Substitutions in an antibody Fv modelled against an archaeal flavin reductase-like protein

The target, a flavin reductase-like domain-containing protein from a Thermoproteota archaeon: MRLPIKKFFSVVNPRMVALITSISPDGKPNAMAASWHSPLSHNPPLYGVSVSPRRATHTNITKNKVFGVNLLPFELTKSIHICGRISSLRREDKLELAKLEISEGPELGVPLISQAYVAIECEVVDSRVFGDHTWFVGRVRSVLAKDVLKGDIIDLTKVKPSLYLGSERYVTVDPESEREEVV

The starting Fv: VH: EVQLVESGPALVKPTQTLTLTCSFSGFSLSSSNVGLSWIRQPPGKALEWLALIDVYKGKDYITYSSSLKTRLTISKDTSKSQVVLTMTNMDPVDTATYYCARYVYFSRGYPLAFDLWGRGTLVTVSS VL: QPVLTQPPSASGTPGQRVTISCSGSSSDFVFYNISWYQQVPGTAPKLLIYGNKYRPSGVPDRFSGSKSATSASLAISGLQSEDEADYYCAAVDYSGGKSIVFGGGTKLTVL

Residues are numbered sequentially along each chain, not by an antibody scheme. Binder residues carry the prefix VH or VL, and all others belong to the target. Every structure and every effect on binding below was computed, a judgement from a model of the interface with no measurement behind it.

The site ran from a short helix (L95 to L97) through a loop (K99 to E101) into a strand (I102 to E104), and extended to a neighbouring patch around S114, A119, L144 and K146. In the starting design, VH D54 formed a salt bridge with K99, VH Y56 and VH Y110 lay by the helix, and the backbone of VH G109 paired with that of I102. VL N33 and VL Y94 hydrogen bonded to E101, while VL V30 and VL F31 covered the patch. Each variant was made from the best design so far, called the reference, and compared with it.

The first variant, VH Y105->R + VL F31->Y, was far less likely to bind, by the model. VH Y105 had only grazed K99, whereas VL F31 had rested against S114, A119, L144 and K146. The variant could not be placed on the target with confidence, so its contacts were unknown. An arginine near K99 or a hydroxyl in the largely nonpolar patch could each have been unfavourable, and the starting design remained the reference.

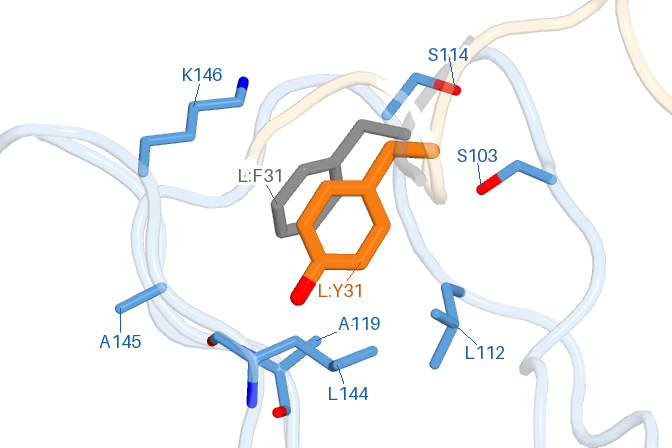
VL F31->Y laid onto the earlier pose near S114, A119, L144 and K146, with the old side chain gray, the new one orange and target residues blue. These views use one predicted model apiece and draw its polar contacts as dashes; the text counts only contacts that most of the models share.

With VH Y110->S + VL K53->R, predicted binding improved. The tyrosine had hydrogen bonded to the backbone of E92; the serine kept its contact with L95 and E96 and bonded instead to the backbones of E96 and L100. In CDR-L2, VL K53 had hardly reached E104, but arginine, with its broad guanidinium group, formed a salt bridge there. This comparison alone could not divide the credit. Both substitutions were carried forward.

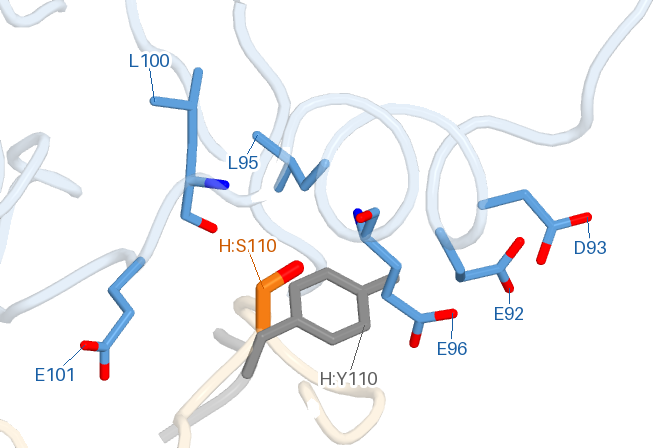
VH Y110->S beside E92, L95, E96 and L100.

Reversing one of them, VH S110->Y, left predicted binding about the same. The restored tyrosine made no consistent contact with the target, while VH N33 and VH Y105 came against E96. Since this variant retained VL R53, the arginine was the likelier source of the preceding gain. The reference kept its serine.

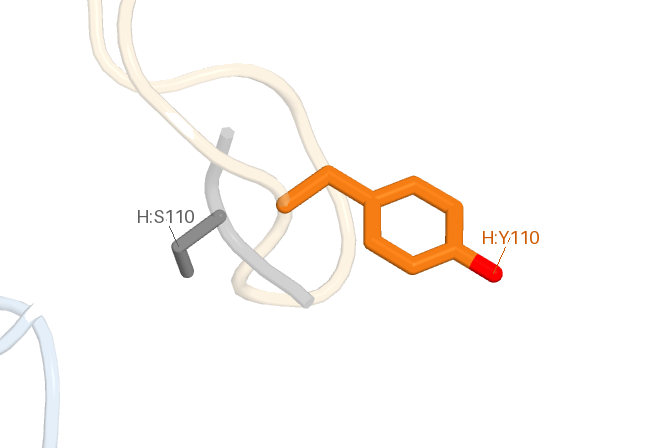
VH S110->Y with the old binder laid onto the new pose and no target residue close enough to draw.

VH G109->F was predicted to impair binding severely. The glycine, in CDR-H3, had paired its backbone with I102. Phenylalanine touched I102, E104 and P111 but lost that hydrogen bond, and VH S107 lost one to E96. Glycine permits close approach and unusual backbone angles, and the loop probably needed one or the other more than it needed added nonpolar surface.

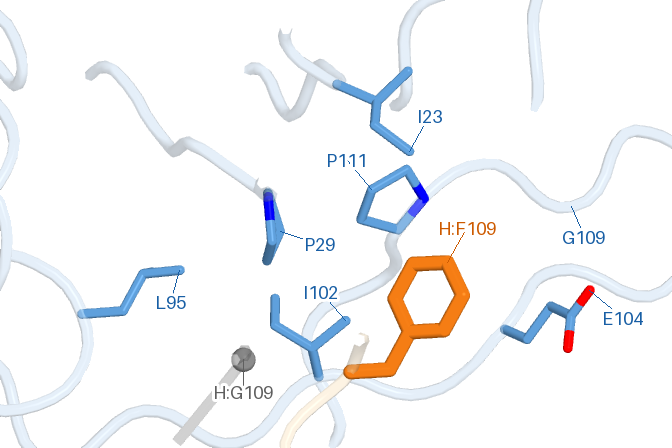
VH G109->F among target residues including P29, I102, E104 and P111.

Predicted affinity was lower for VH F106->L. The phenylalanine had only brushed E96, and the leucine had no lasting contact, so direct interactions explained little. Nearby, VH Y105 left E101 and VH Y56 left K78, suggesting that the ring had helped to position the loops. The substitution was dropped.

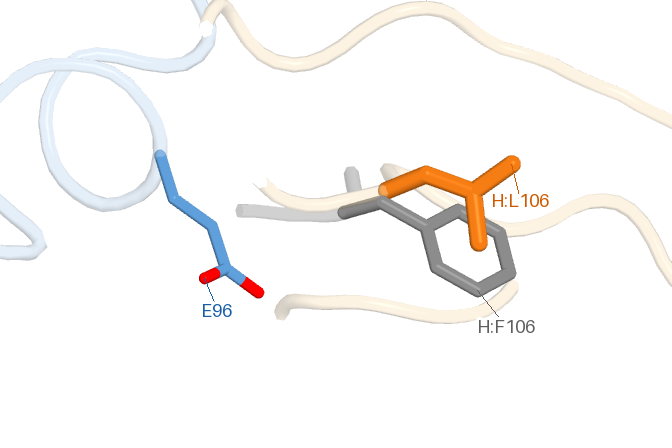
VH F106->L near E96.

The pair VH Y56->Q + VL N33->K sharply reduced predicted binding. The ring of VH Y56 had lain against K78, I82 and K99, and VL N33 had hydrogen bonded to E101 and the backbone of I102. The model found no reliable placement for the variant. Glutamine lacks the flat face of tyrosine, and lysine cannot both donate and accept hydrogen bonds as asparagine does, so either change might have been responsible.

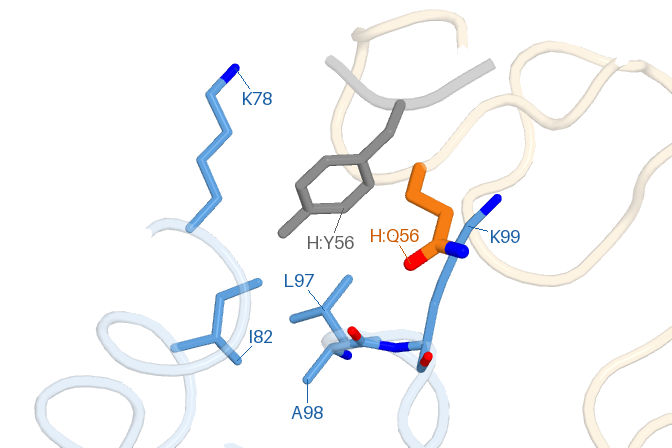
VH Y56->Q laid onto the earlier pose near K78, I82, L97 and K99.

VL F31->I made the Fv much less likely to bind, by the model. Isoleucine kept the backbone hydrogen bond to S114 and added one to S103, but the side-chain contacts with S114, A119, L144 and K146 disappeared. Hydrophobicity alone was evidently insufficient: a short, branched side chain seemed unable to cover the surface that the phenyl ring had spanned. The reference was retained.

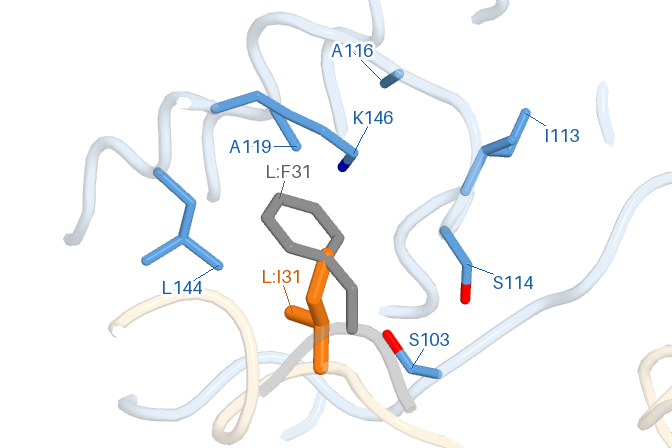
VL F31->I beside S114, A119, L144 and K146.

VH P111->T raised predicted affinity. Proline had scarcely touched E101, whereas threonine hydrogen bonded to it. Threonine offers a hydroxyl and a backbone NH, donors that proline lacks and that suit a carboxylate. The surrounding contacts also changed, with VH Y56 settling against L97 and VH Y105 against E96, so a freer loop may have contributed. This variant became the reference.

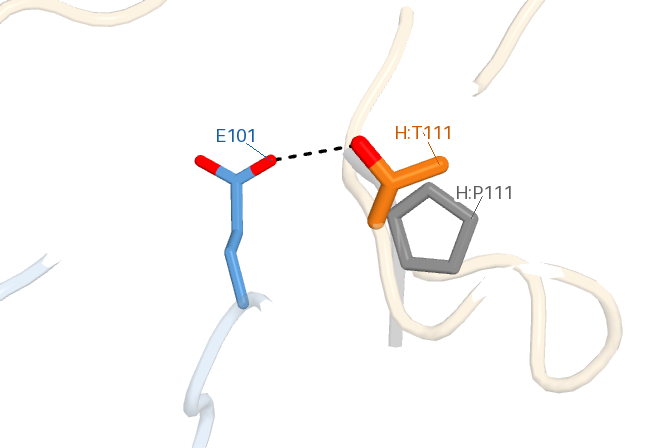
VH P111->T next to E101.

At the adjacent position, VH L112->Y was predicted to improve binding. Leucine had touched E101 and made a backbone hydrogen bond to it; tyrosine kept only the side-chain contact. The benefit may have been indirect, because VH Y61 now met K99 and VH Y56 met E96, although VH Y105 gave up its contact with K99. The tyrosine was carried forward.

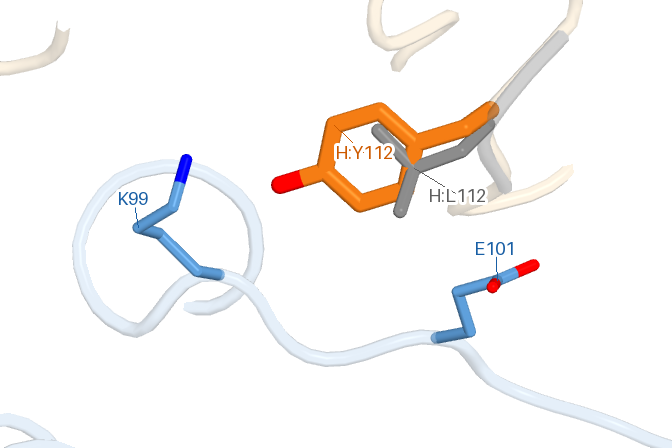
VH L112->Y near K99 and E101.

For VH D54->R + VL F31->L, predicted affinity was far lower. Arginine still touched K99, but it replaced a salt bridge with a meeting of like charges. Leucine reached L112, A119 and L144 and kept the backbone bond to S114, yet lost the ring's contacts with S114 and K146. Either change could have been costly, and a new salt bridge from VL D28 to K146 did not make up the deficit.

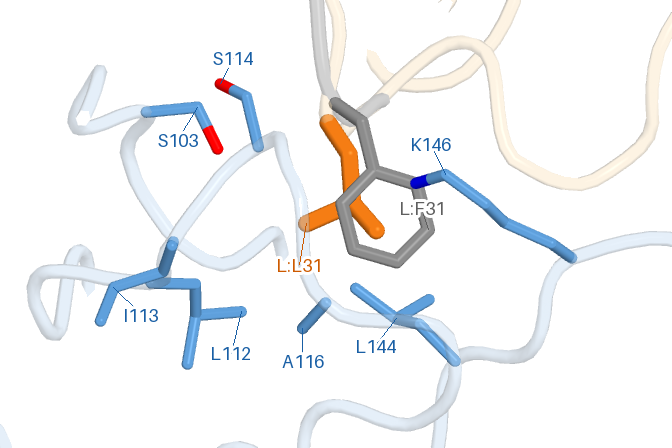
VL F31->L beside L112, S114, L144 and K146.

VH K57->F made no appreciable difference to predicted binding. The lysine had been at the fringe of E92 and L97, and phenylalanine found a broader footing on K78, S79, I82 and A98. However, VH D54 lost its salt bridge and VH Y56 left E96 and L97. CDR-H2 appeared to have traded one set of contacts for another of similar worth, and the reference stood.

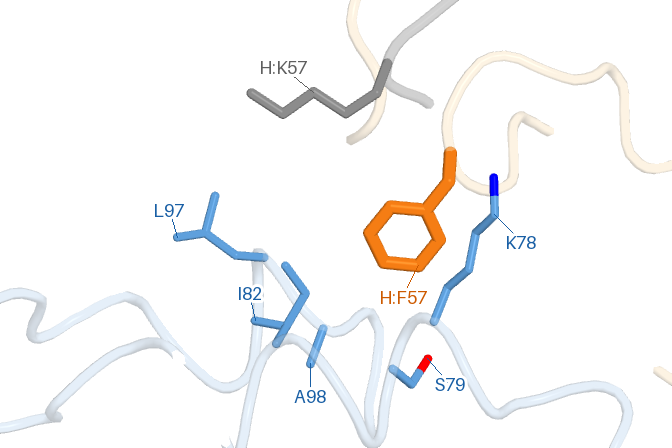
VH K57->F near K78, S79, I82 and A98, with the old binder laid onto the new pose.

Predicted binding was reduced by VH Y56->L + VH Y112->H. Leucine lay against K78, I82 and A98, where the tyrosine had contacted E96 and L97. Histidine touched K99 and hydrogen bonded to E101, but VH Y61 lost K99 and VH S107 lost its bond to D93. The added polar contacts thus accompanied a poorer result, which could not be assigned to either substitution alone.

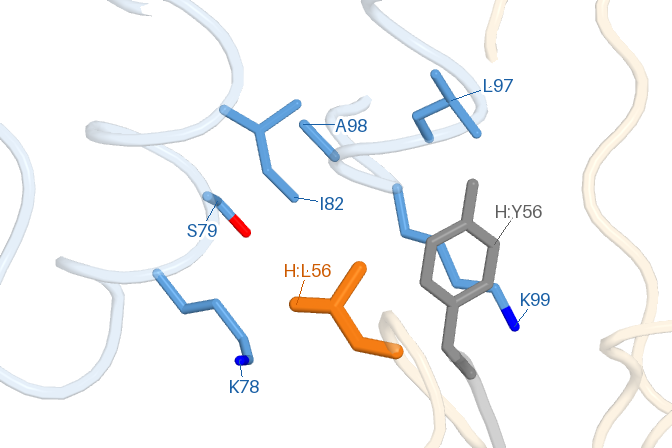
VH Y56->L near K78, I82, L97 and A98, with the old binder laid onto the new pose.

The single substitution VH Y112->S also lowered predicted affinity. Serine made a backbone hydrogen bond to E101, as leucine once had, but lost the side-chain contact. The contacts of VH Y56 with E96, VH Y61 with K99 and VH S107 with D93 went too. This supported the idea that the bulk of tyrosine helped arrange its neighbours, and that the backbone bond mattered less.

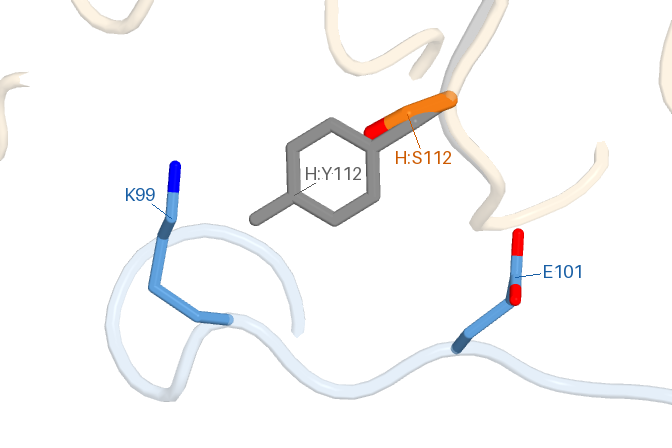
VH Y112->S near K99 and E101.

The variant VH Y112->F + VL F31->R was less likely to bind, by the model. Lacking the hydroxyl, the ring at VH 112 touched K99 in place of E101. VL R31 kept the backbone bond to S114, touched L144 and hydrogen bonded to the backbone of A116, but it lost A119 and brought positive charge close to K146. Both changes were plausible liabilities, and neither was kept.

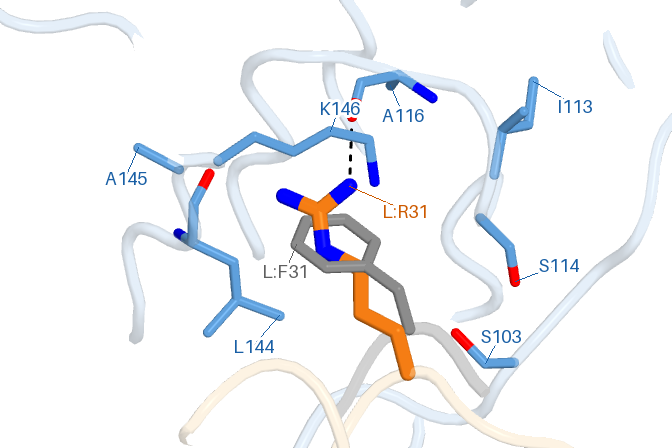
VL F31->R beside S114, A116, L144 and K146.

VL Y94->F was predicted to impair binding. The ring still lay against E101, S114 and Q115, but the hydrogen bonds to E101 and Q115 were gone. Because the two side chains differ only by a hydroxyl, this was good evidence that the polar group of this CDR-L3 residue was useful. The reference kept the tyrosine.

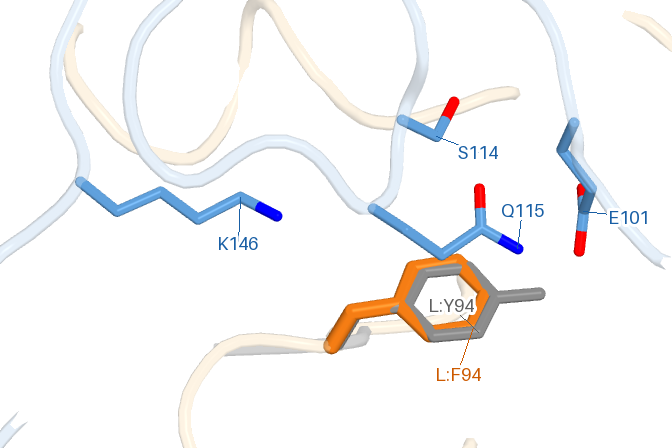
VL Y94->F beside E101, S114 and Q115.

VH S110->Y, made this time alongside VH T111 and VH Y112, greatly reduced predicted binding. In this reference the serine sat against I102 and supplied the backbone pairing earlier made by VH G109. Tyrosine lost that pairing and touched P29, I102, E104 and P111, while the Fv moved on the target and VH D54 parted from K99. A substitution that had been neutral was now costly, probably because the position had moved into a place with little room for a ring.

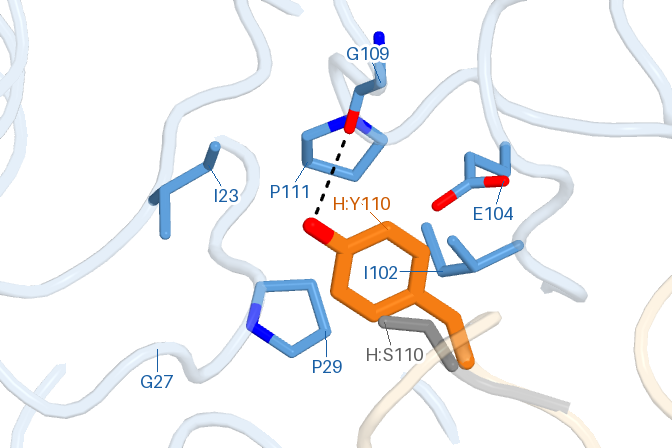
VH S110->Y near P29, I102, E104 and P111, with the old binder laid onto the new pose.

The best design overall therefore carried VH Y110->S + VH P111->T + VH L112->Y + VL K53->R. Its predicted binding was far better than that of the start, and its interface was modelled with confidence.

The final sequence: VH: EVQLVESGPALVKPTQTLTLTCSFSGFSLSSSNVGLSWIRQPPGKALEWLALIDVYKGKDYITYSSSLKTRLTISKDTSKSQVVLTMTNMDPVDTATYYCARYVYFSRGSTYAFDLWGRGTLVTVSS VL: QPVLTQPPSASGTPGQRVTISCSGSSSDFVFYNISWYQQVPGTAPKLLIYGNRYRPSGVPDRFSGSKSATSASLAISGLQSEDEADYYCAAVDYSGGKSIVFGGGTKLTVL

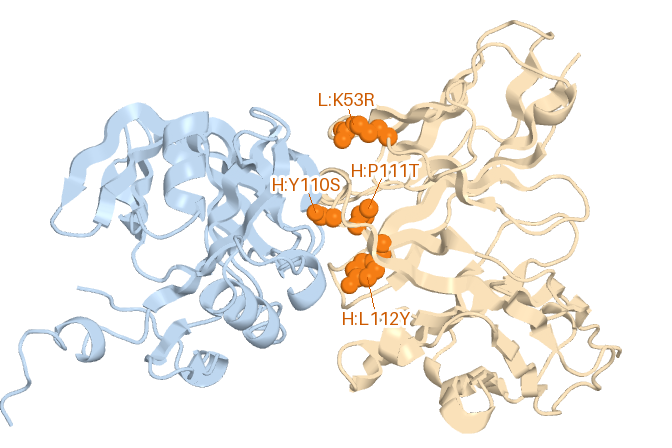
The final complex, with the target pale blue, the binder pale orange and the side chains that differ from the start shown as orange spheres.

The predictions favoured a binder with a small residue, VH G109 or later VH S110, pairing its backbone with I102. They favoured hydrogen bond donors around E101, supplied by VH T111 and VL Y94, with tyrosine beside them at VH 112, and phenylalanine at VL 31 over the A119 and L144 patch. Arginine at VL 53 appeared to suit E104, and the ring of VH F106 was worth keeping despite little direct contact. Tyrosine at VH 56, asparagine at VL 33 and the VH D54 salt bridge to K99 had weaker support, since those residues were replaced only in pairs and one variant lost the bridge without penalty. The predictions argued against a bulky ring where CDR-H3 meets I102, a smaller aliphatic side chain at VL 31, removal of the VL Y94 hydroxyl and, more tentatively, positive charge beside K99 or K146.